# Editing a minibinder against a Labilithrix DUF2199 domain-containing protein

Target, a DUF2199 domain-containing protein from Labilithrix (possibly a single domain): MAFRCTACDADHEALPDLGMRAPDPYLAVPEDERAARTTFSEDRCTVEDDDGVHYFVRGVLYIPIHGQDEPFGLGVWVSQSRTNYERYERNEDMEPTFGWLVNRIGHYAEDTLLLKTRVHFHGGTSRPTFELEPTAHPLALDQRCGISLARAWEIVHRYLPN

Starting minibinder, 83 residues: MIEEIKELLKIEDAFELLRALYVYAAENNLLFDWDEDLSPLERMLNRAFNRHYKEMPRPLFEDKVKEAIDALAEDLKEVEAAN

Here is the predicted structure of the unmutated complex.
Amino acid sequence: MAFRCTACDADHEALPDLGMRAPDPYLAVPEDERAARTTFSEDRCTVEDDDGVHYFVRGVLYIPIHGQDEPFGLGVWVSQSRTNYERYERNEDMEPTFGWLVNRIGHYAEDTLLLKTRVHFHGGTSRPTFELEPTAHPLALDQRCGISLARAWEIVHRYLPN
Amino acid sequence: MIEEIKELLKIEDAFELLRALYVYAAENNLLFDWDEDLSPLERMLNRAFNRHYKEMPRPLFEDKVKEAIDALAEDLKEVEAAN
């Protein structure tokens, strides 16, 4: 069913997937240093700095949409300890871990960096899912309370201008 | 605390009410088990809010959200009677 978007005054048929391409720490490494200081794949990333090696995994932060069966899925990156990163890399069965969000999501007025997440691993080729700690941060509230479809399109338009 | 929550329950829109309740709970450390220093009243409220969160139907439909909030309101009556 087509949706009339109040943010851009256009009709939309389906909400697209949205995702961050890389952890912000990876993007902060100058391009000419990335080969020496980083590893990077679709689902995993390491970054070396003066403090050592930092480990990141990609997963999905699902946000319910009011009155819709399907949630809004946001692909983001979180930190992991070396031990948990290596267990994930080996495809081990894992209990939930903690991870810190390492993407600044620009449509939130409050900074999203270092929000604490509970990381759920699903094995095989399934990406982890992230559950934010229940703070008053707008992203955490969005995940707990859902957002309207119109709000979801507002978020998408910040990344897909049309 | 209970009187503040009762004031929030006057909000008519189900989704606005849900969000207001979760803001209140987050600001007062009434969700999840992270805060070990809760008073007895706060522990009872924490249990009520965590139950409400765990039992909230997904996906979020207005009528189901209203039902879940009504259940929370009933739990609050029990908390009030015990304190």

The site centred on a target loop, Pro64 to Asp69, and a stretch leading from Pro134 into the helix Ala140 to Cys145. The binder's second helix lay along that stretch, while a binder loop, Arg58 to Phe61, met the target loop. All structures and binding effects here come from computation rather than experiment.

Each step modified the current lead, the best design up to that point. Edited residues belong to the binder, and the residues they touch belong to the target.

## 1. Pro59→Arg

Pro59, a loop residue resting against the target's Asp69, was replaced by arginine. The variant came out far behind in the prediction and could not be placed reliably on the target. Although arginine can pair with aspartate, proline's rigid ring may have been needed to shape the loop.

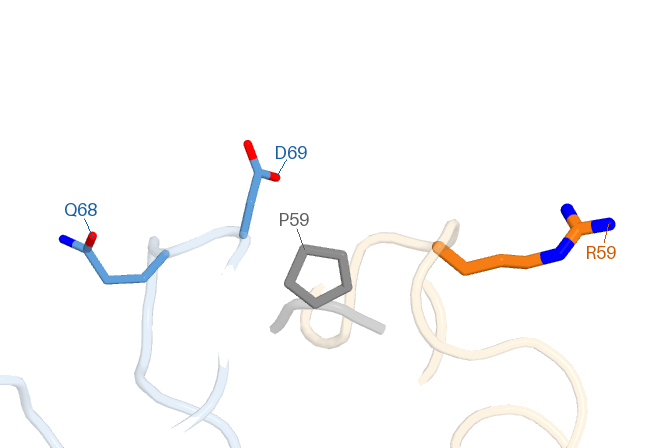
Pro59→Arg laid onto the earlier pose, with the old side chain gray, the new one orange, and target residues Gln68 and Asp69 blue. Each close-up shows one of several predicted models, with close polar atoms joined by dashes; a bond that most other predictions lack is treated as absent in the text.

## 2. Leu18→Lys and Pro59→Met

Leu18, in the second helix, touched Cys145, and Pro59 touched Asp69. Replacing both put the design far behind in the prediction. Lys18 still reached Cys145, but Met59 had no steady partner, and the binder's Tyr53, Arg58 and Leu60 lost contacts with the target helix. A charge near nonpolar surface, a loosened loop, or both could have been responsible.

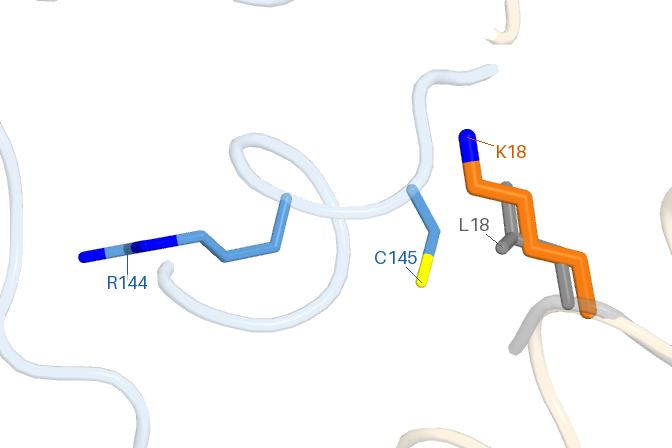
Leu18→Lys beside target residues Arg144 and Cys145.

## 3. Phe32→Val and Phe61→Glu

This step removed two aromatic loop residues: Phe32, which lay against Glu133 and Pro134, and Phe61, against Gly67 and Gln68. The variant came out ahead in the prediction and became the current lead.

Val32 had no lasting contact, and Glu61 only grazed Gly67. However, the binder's Arg19 gained a hydrogen bond to the backbone of Gly146, while its Tyr22 gained one to the backbone of Thr135 and met Ala140. Despite lost contacts at binder positions 26 and 53, the second helix may have settled better without the rings. Neither edit could be credited alone.

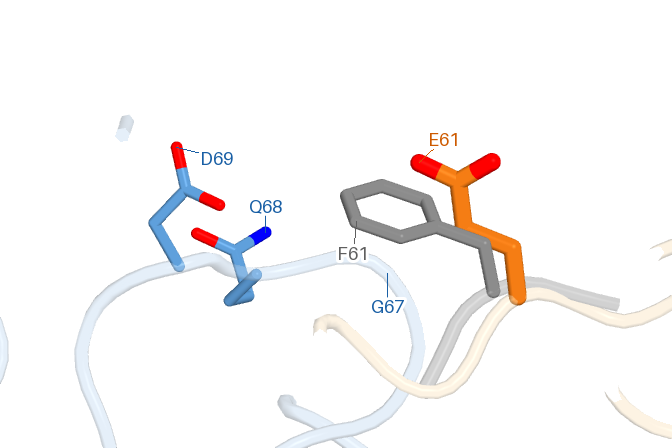
Phe61→Glu beside target residues Gly67, Gln68 and Asp69.

## 4. Leu60→Ile

Leu60 nestled among Pro64, His66 and Cys145, with a backbone hydrogen bond to Gly67. With isoleucine there, the design came out about level in the prediction, so the current lead stood. Ile60 kept the same partners, as suits a nonpolar residue of equal size, although the contacts just gained by Arg19 and Tyr22 disappeared.

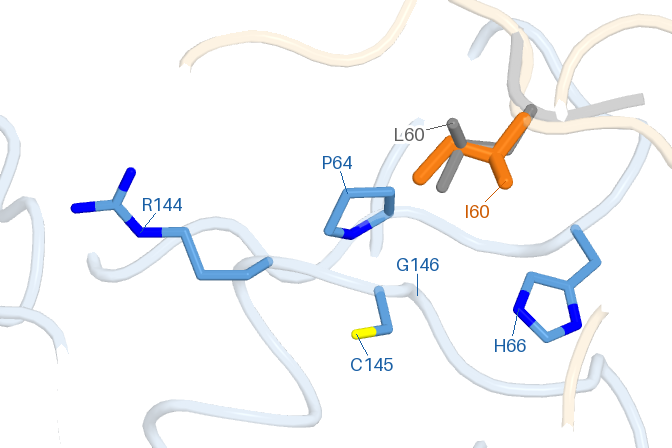
Leu60→Ile among target residues Pro64, His66 and Cys145.

## 5. Pro59→Met and Leu60→Thr

In the current lead, Pro59 touched Gln68 and Asp69, and Leu60 covered Pro64, His66 and Cys145. The prediction placed the double edit far behind. Met59 had no stable contact. Thr60 kept the backbone bond but met Ile65 and Gln68 instead, and the binder's Glu61 came near the like-charged Asp69. A more flexible loop with a smaller, polar residue plausibly fitted less well.

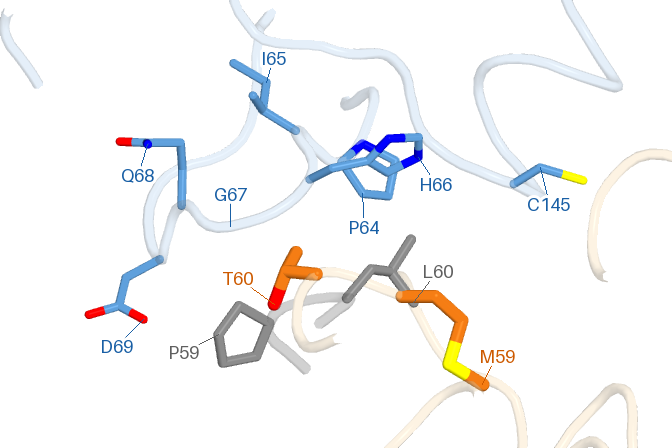
Leu60→Thr and Pro59→Met beside the target's Pro64 to Asp69 loop and Cys145.

## 6. Ala26→Glu and Leu60→Val

Ala26, in the second helix, sat against Thr135, while Leu60 occupied the patch of Pro64, His66 and Cys145. This pair came out far behind in the prediction. The binder shifted, with Glu26 touching Thr135 and Ala136 and Val60 retaining only the backbone bond. Valine may have been too short, or glutamate too large for the close approach at position 26.

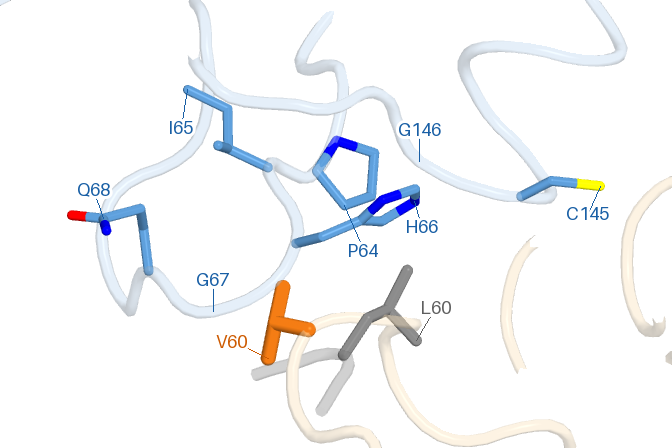
Leu60→Val with target residues Pro64 to Gln68, Cys145 and Gly146.

## 7. Leu31→Asn

Leu31, in the loop after the second helix, leaned on Pro134. Asparagine in its place left the design far behind in the prediction. Asn31 held no steady contact, and the binder moved, losing the hydrogen bonds from Arg19 and Tyr22 to the target backbone. Nonpolar contact with the proline ring probably helped hold the pose, a role for which a small amide is poorly suited.

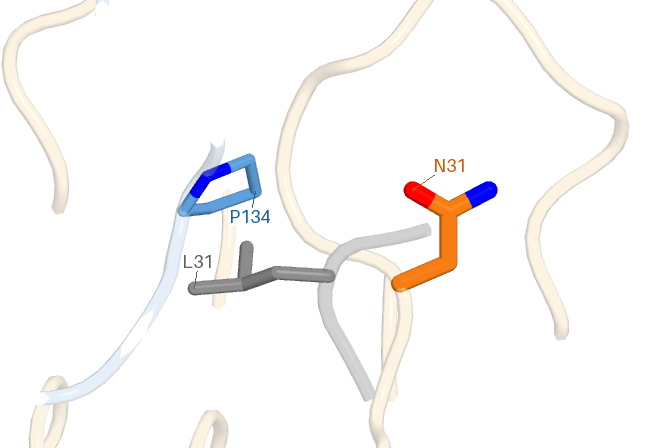
Leu31→Asn beside the target's Pro134.

## 8. Leu60→Ile and Ala71→Glu

Leu60, against Pro64, His66 and Cys145, was changed together with Ala71, a fourth-helix residue with no regular target contact. The combination came out ahead in the prediction, and both edits were carried forward.

Ile60 preserved leucine's contacts, and Glu71 did not engage the target. Because isoleucine alone had made little difference to the same lead, the gain pointed to Glu71, at least alongside Ile60. The contacts did not explain it, though an effect on overall charge or helix stability was possible.

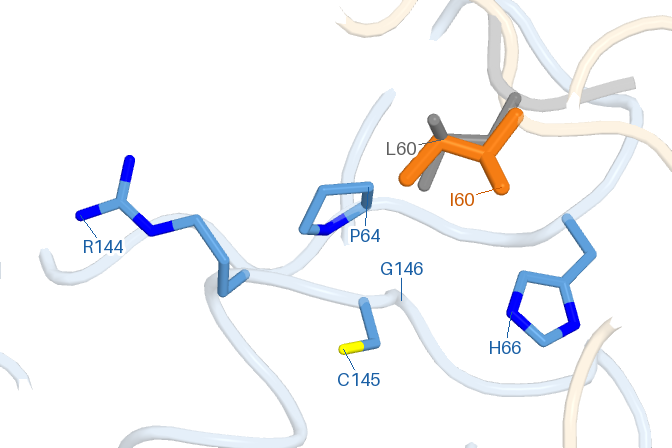
Leu60→Ile with target residues Pro64, His66 and Arg144 to Gly146.

## 9. Asp33→Asn and Glu61→Gln

Two acidic loop residues became amides: Asp33, which formed a salt bridge with Arg118, and Glu61, which brushed Gly67. In the prediction, the variant fell far behind. Asn33 lost Arg118, whereas Gln61 brushed Gly67 as before. The broken salt bridge was the likelier cause, although the edits were not separated.

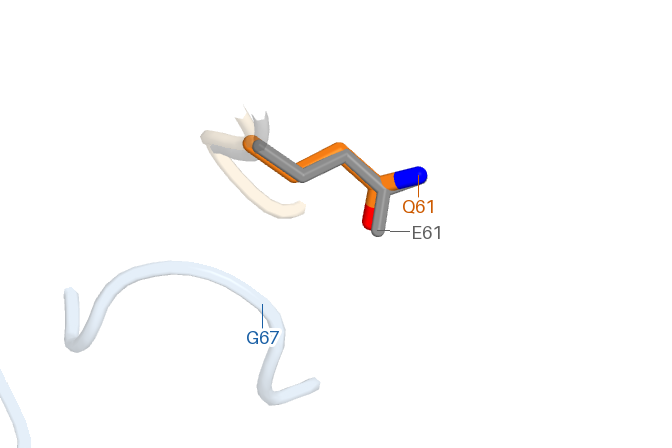
Glu61→Gln beside the target's Gly67.

## 10. Tyr22→Trp and Pro59→His

Tyr22 reached from the second helix across Pro134, Leu141, Arg144 and Cys145, and Pro59 now touched Gly67 and Gln68. Their replacement came out far behind in the prediction. Trp22 retained only Arg144 and Cys145, and His59 merely skimmed Gln68 and Asp69. The larger ring may have fitted poorly, but losing proline had already proved costly by itself.

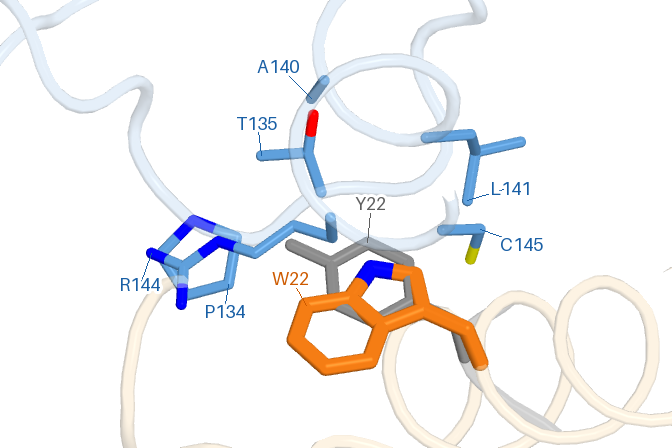
Tyr22→Trp among target residues Pro134, Leu141, Arg144 and Cys145.

## 11. Phe15→Tyr and Tyr22→Asp

Both edits fell in the second helix, where Phe15 met His66 and Tyr22 spanned Pro134 and the target helix. The design came out behind in the prediction. Tyr15 kept His66, while Asp22 formed a salt bridge with Arg144 but no longer reached Pro134. The charge pair may have been a poor substitute for a broad aromatic surface, though the added hydroxyl at position 15 could also have contributed.

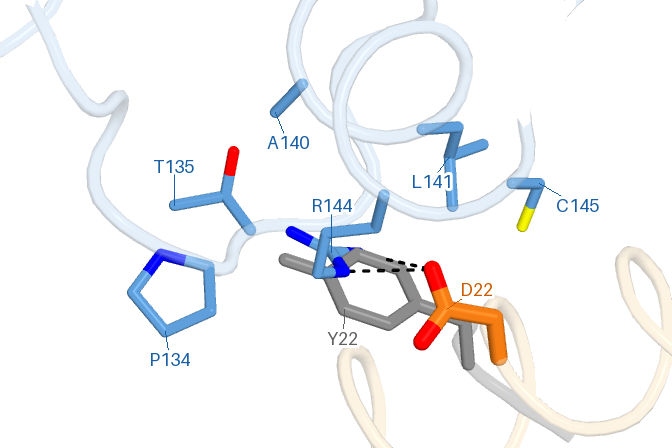
Tyr22→Asp among target residues Pro134, Leu141, Arg144 and Cys145.

## 12. Pro59→Met

Methionine was next tried alone in place of Pro59, which lay against Gly67 and Gln68. The prediction put it far behind. Met59 found no consistent partner, and the binder's Arg58 lost contact with Pro64. As with arginine, the result suggested that the loop relied on proline's restricted backbone. This edit might therefore have been enough to account for steps 2 and 5.

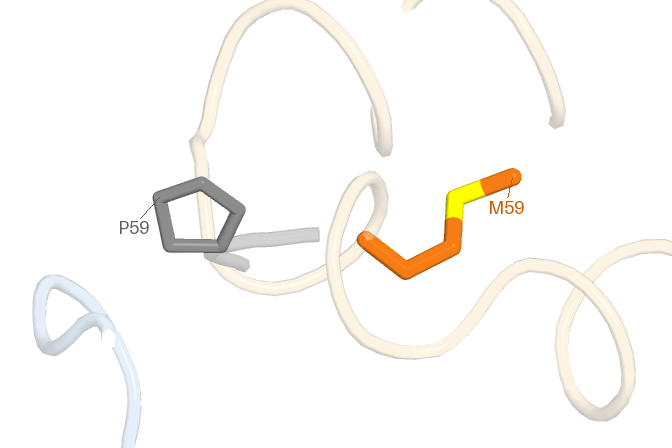
Pro59→Met with the old binder laid onto the new pose and no target residue near enough to draw.

## 13. Glu27→Met and Leu31→Trp

Glu27, in the second helix, touched Ala136, and Leu31 touched Pro134. With both replaced, the design finished far behind in the prediction. Met27 and Trp31 kept those partners, so the contacts offered no explanation. Tryptophan's bulk and the loss of a negative charge were both candidates.

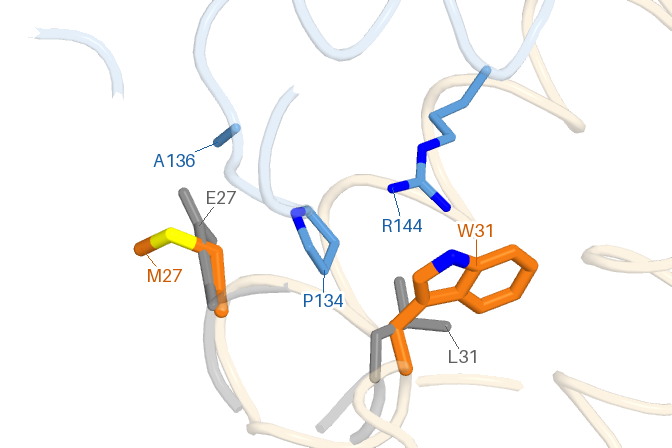
Leu31→Trp and Glu27→Met with target residues Pro134, Ala136 and Arg144.

## 14. Tyr22→Trp and Ile60→Trp

Tryptophan replaced both Tyr22, which covered Pro134 and the target helix, and Ile60, which met Pro64, His66 and Cys145. The variant came out far behind in the prediction, with no dependable binding arrangement. Since both original residues touched Cys145, two larger rings may have overcrowded that part of the site.

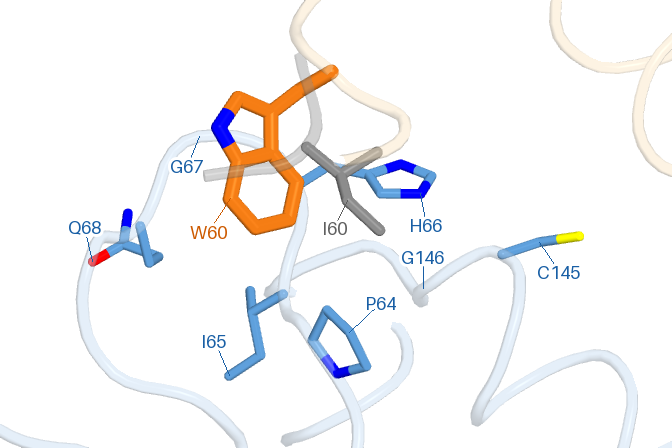
Ile60→Trp with target residues Pro64 to Gln68, Cys145 and Gly146.

## 15. Tyr53→Gly and Arg58→Glu

Tyr53, in the third helix, rested on Arg144, and the loop residue Arg58 on Pro64. These edits sent the design far behind in the prediction. The binder adopted a shifted pose, with Gly53 only faintly contacting Glu131 and Glu58 scarcely reaching Pro64. Glycine removed an aromatic surface and may have weakened the helix, but its effect could not be separated from the charge reversal.

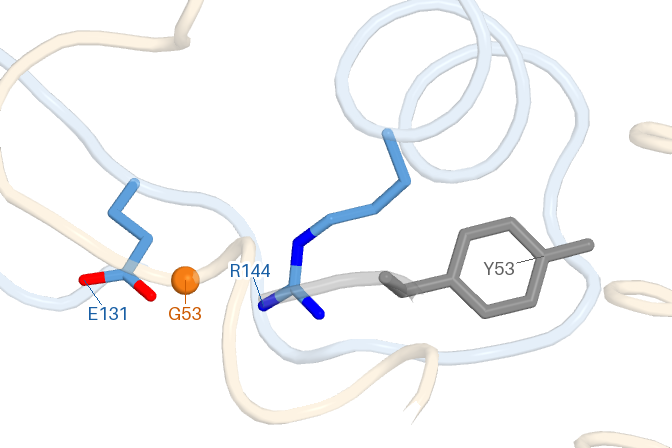
Tyr53→Gly near target residues Glu131 and Arg144, with the old binder laid onto the new pose.

## 16. Leu18→Met

Leu18, which contacted Cys145 from the second helix, was exchanged for methionine. This single edit came out ahead in the prediction and was carried into the current lead. Met18 touched the same residue, so no new partner explained the gain. Its flexible, sulfur-containing side chain may have fitted the cysteine more closely than branched leucine did.

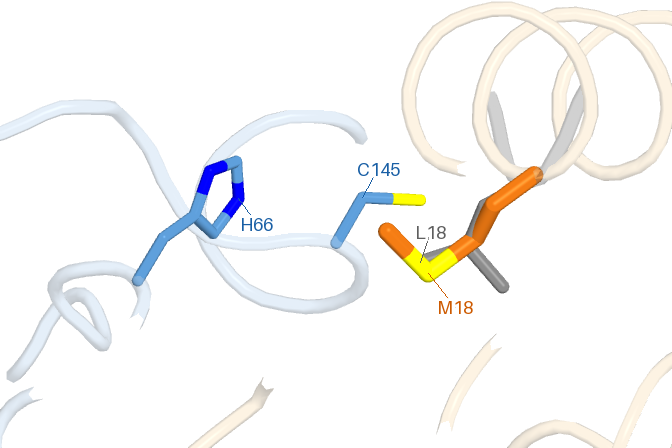
Leu18→Met beside target residues His66 and Cys145.

## 17. Phe15→His and Arg58→Met

Phe15 lay against His66, while Arg58 now made only glancing contact with Pro64 and Gln143. The prediction placed the edited design behind the current lead. His15 kept His66 and Met58 settled against Arg144 and Cys145, but the binder's Pro59 lost Gly67. The more polar ring at position 15 or a disturbed loop may have outweighed the added contacts.

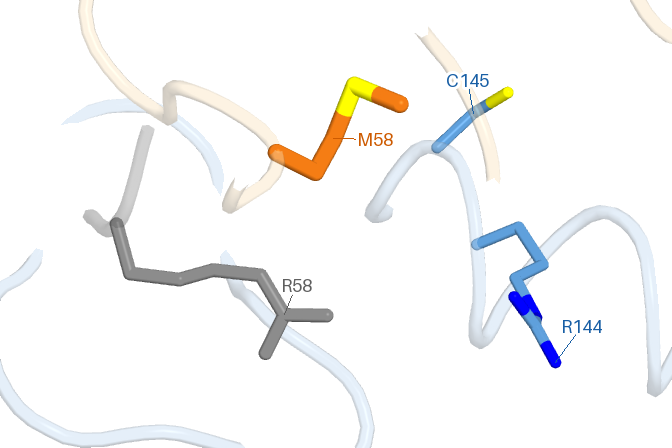
Arg58→Met near target residues Arg144 and Cys145, with the old binder laid onto the new pose.

## 18. Met18→Lys and Leu31→Phe

Met18 touched Cys145, and Leu31 touched Pro134. Changing both left the variant far behind in the prediction. The new residues kept those partners, but the pose shifted, parting the binder's Tyr22 from Ala140 and its Pro59 from Gly67. A charge beside Cys145 or excess bulk against Pro134 could have displaced the binder, and neither edit was tested alone.

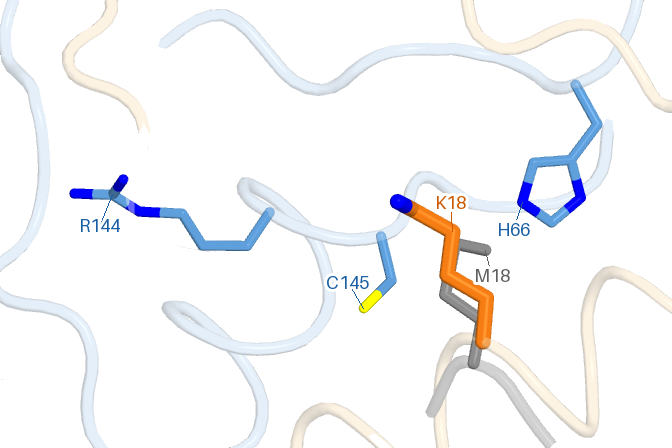
Met18→Lys beside target residues His66, Arg144 and Cys145.

## The final design

The best design overall came from step 16 and carried Leu18→Met, Phe32→Val, Leu60→Ile, Phe61→Glu and Ala71→Glu. It came out far ahead of the starting design in the prediction, with a confidently modelled interface.

Final sequence: MIEEIKELLKIEDAFELMRALYVYAAENNLLVDWDEDLSPLERMLNRAFNRHYKEMPRPIEEDKVKEAIDELAEDLKEVEAAN

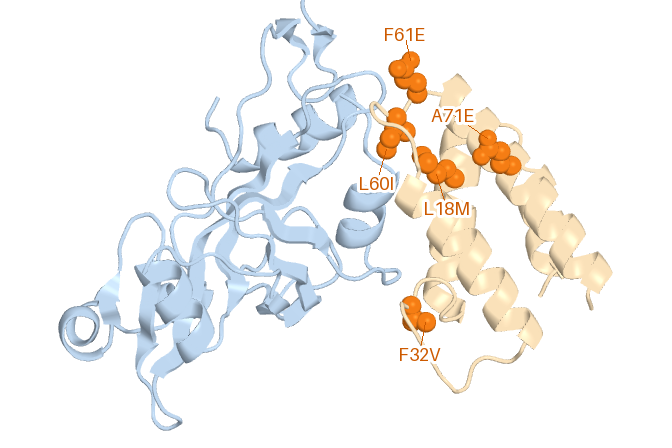
The final complex, with the target pale blue, the binder pale orange, and side chains that differ from the start as orange spheres.

## What the predictions favored at this target

The favored interface centred on nonpolar contact around the target's Leu141 and Cys145. On the binder's second helix, methionine was preferred to leucine at position 18, Val23 met Leu141, and Phe15 met His66. Tyr22 supplied a broad aromatic surface and a hydrogen bond to the Thr135 backbone, while Arg19 paired with Asp142 and bonded to the Gly146 backbone.

In the binder's loops, single edits supported rigid proline at position 59 and nonpolar leucine at position 31, against Pro134. Position 60 suited leucine or isoleucine, which covered Pro64, His66 and Cys145 while the backbone bonded to Gly67. Evidence from paired edits favored an acid at position 33 facing Arg118, valine and glutamate over phenylalanine at positions 32 and 61, and glutamate at position 71.

The clearest changes to avoid, by these predictions, were replacing Pro59 and putting a small polar residue at position 31. Others were disfavored only in combination, and so with less certainty: lysine at 18, tryptophan or aspartate at 22, aromatic rings at 31, glycine at 53, and smaller or much larger side chains at 60.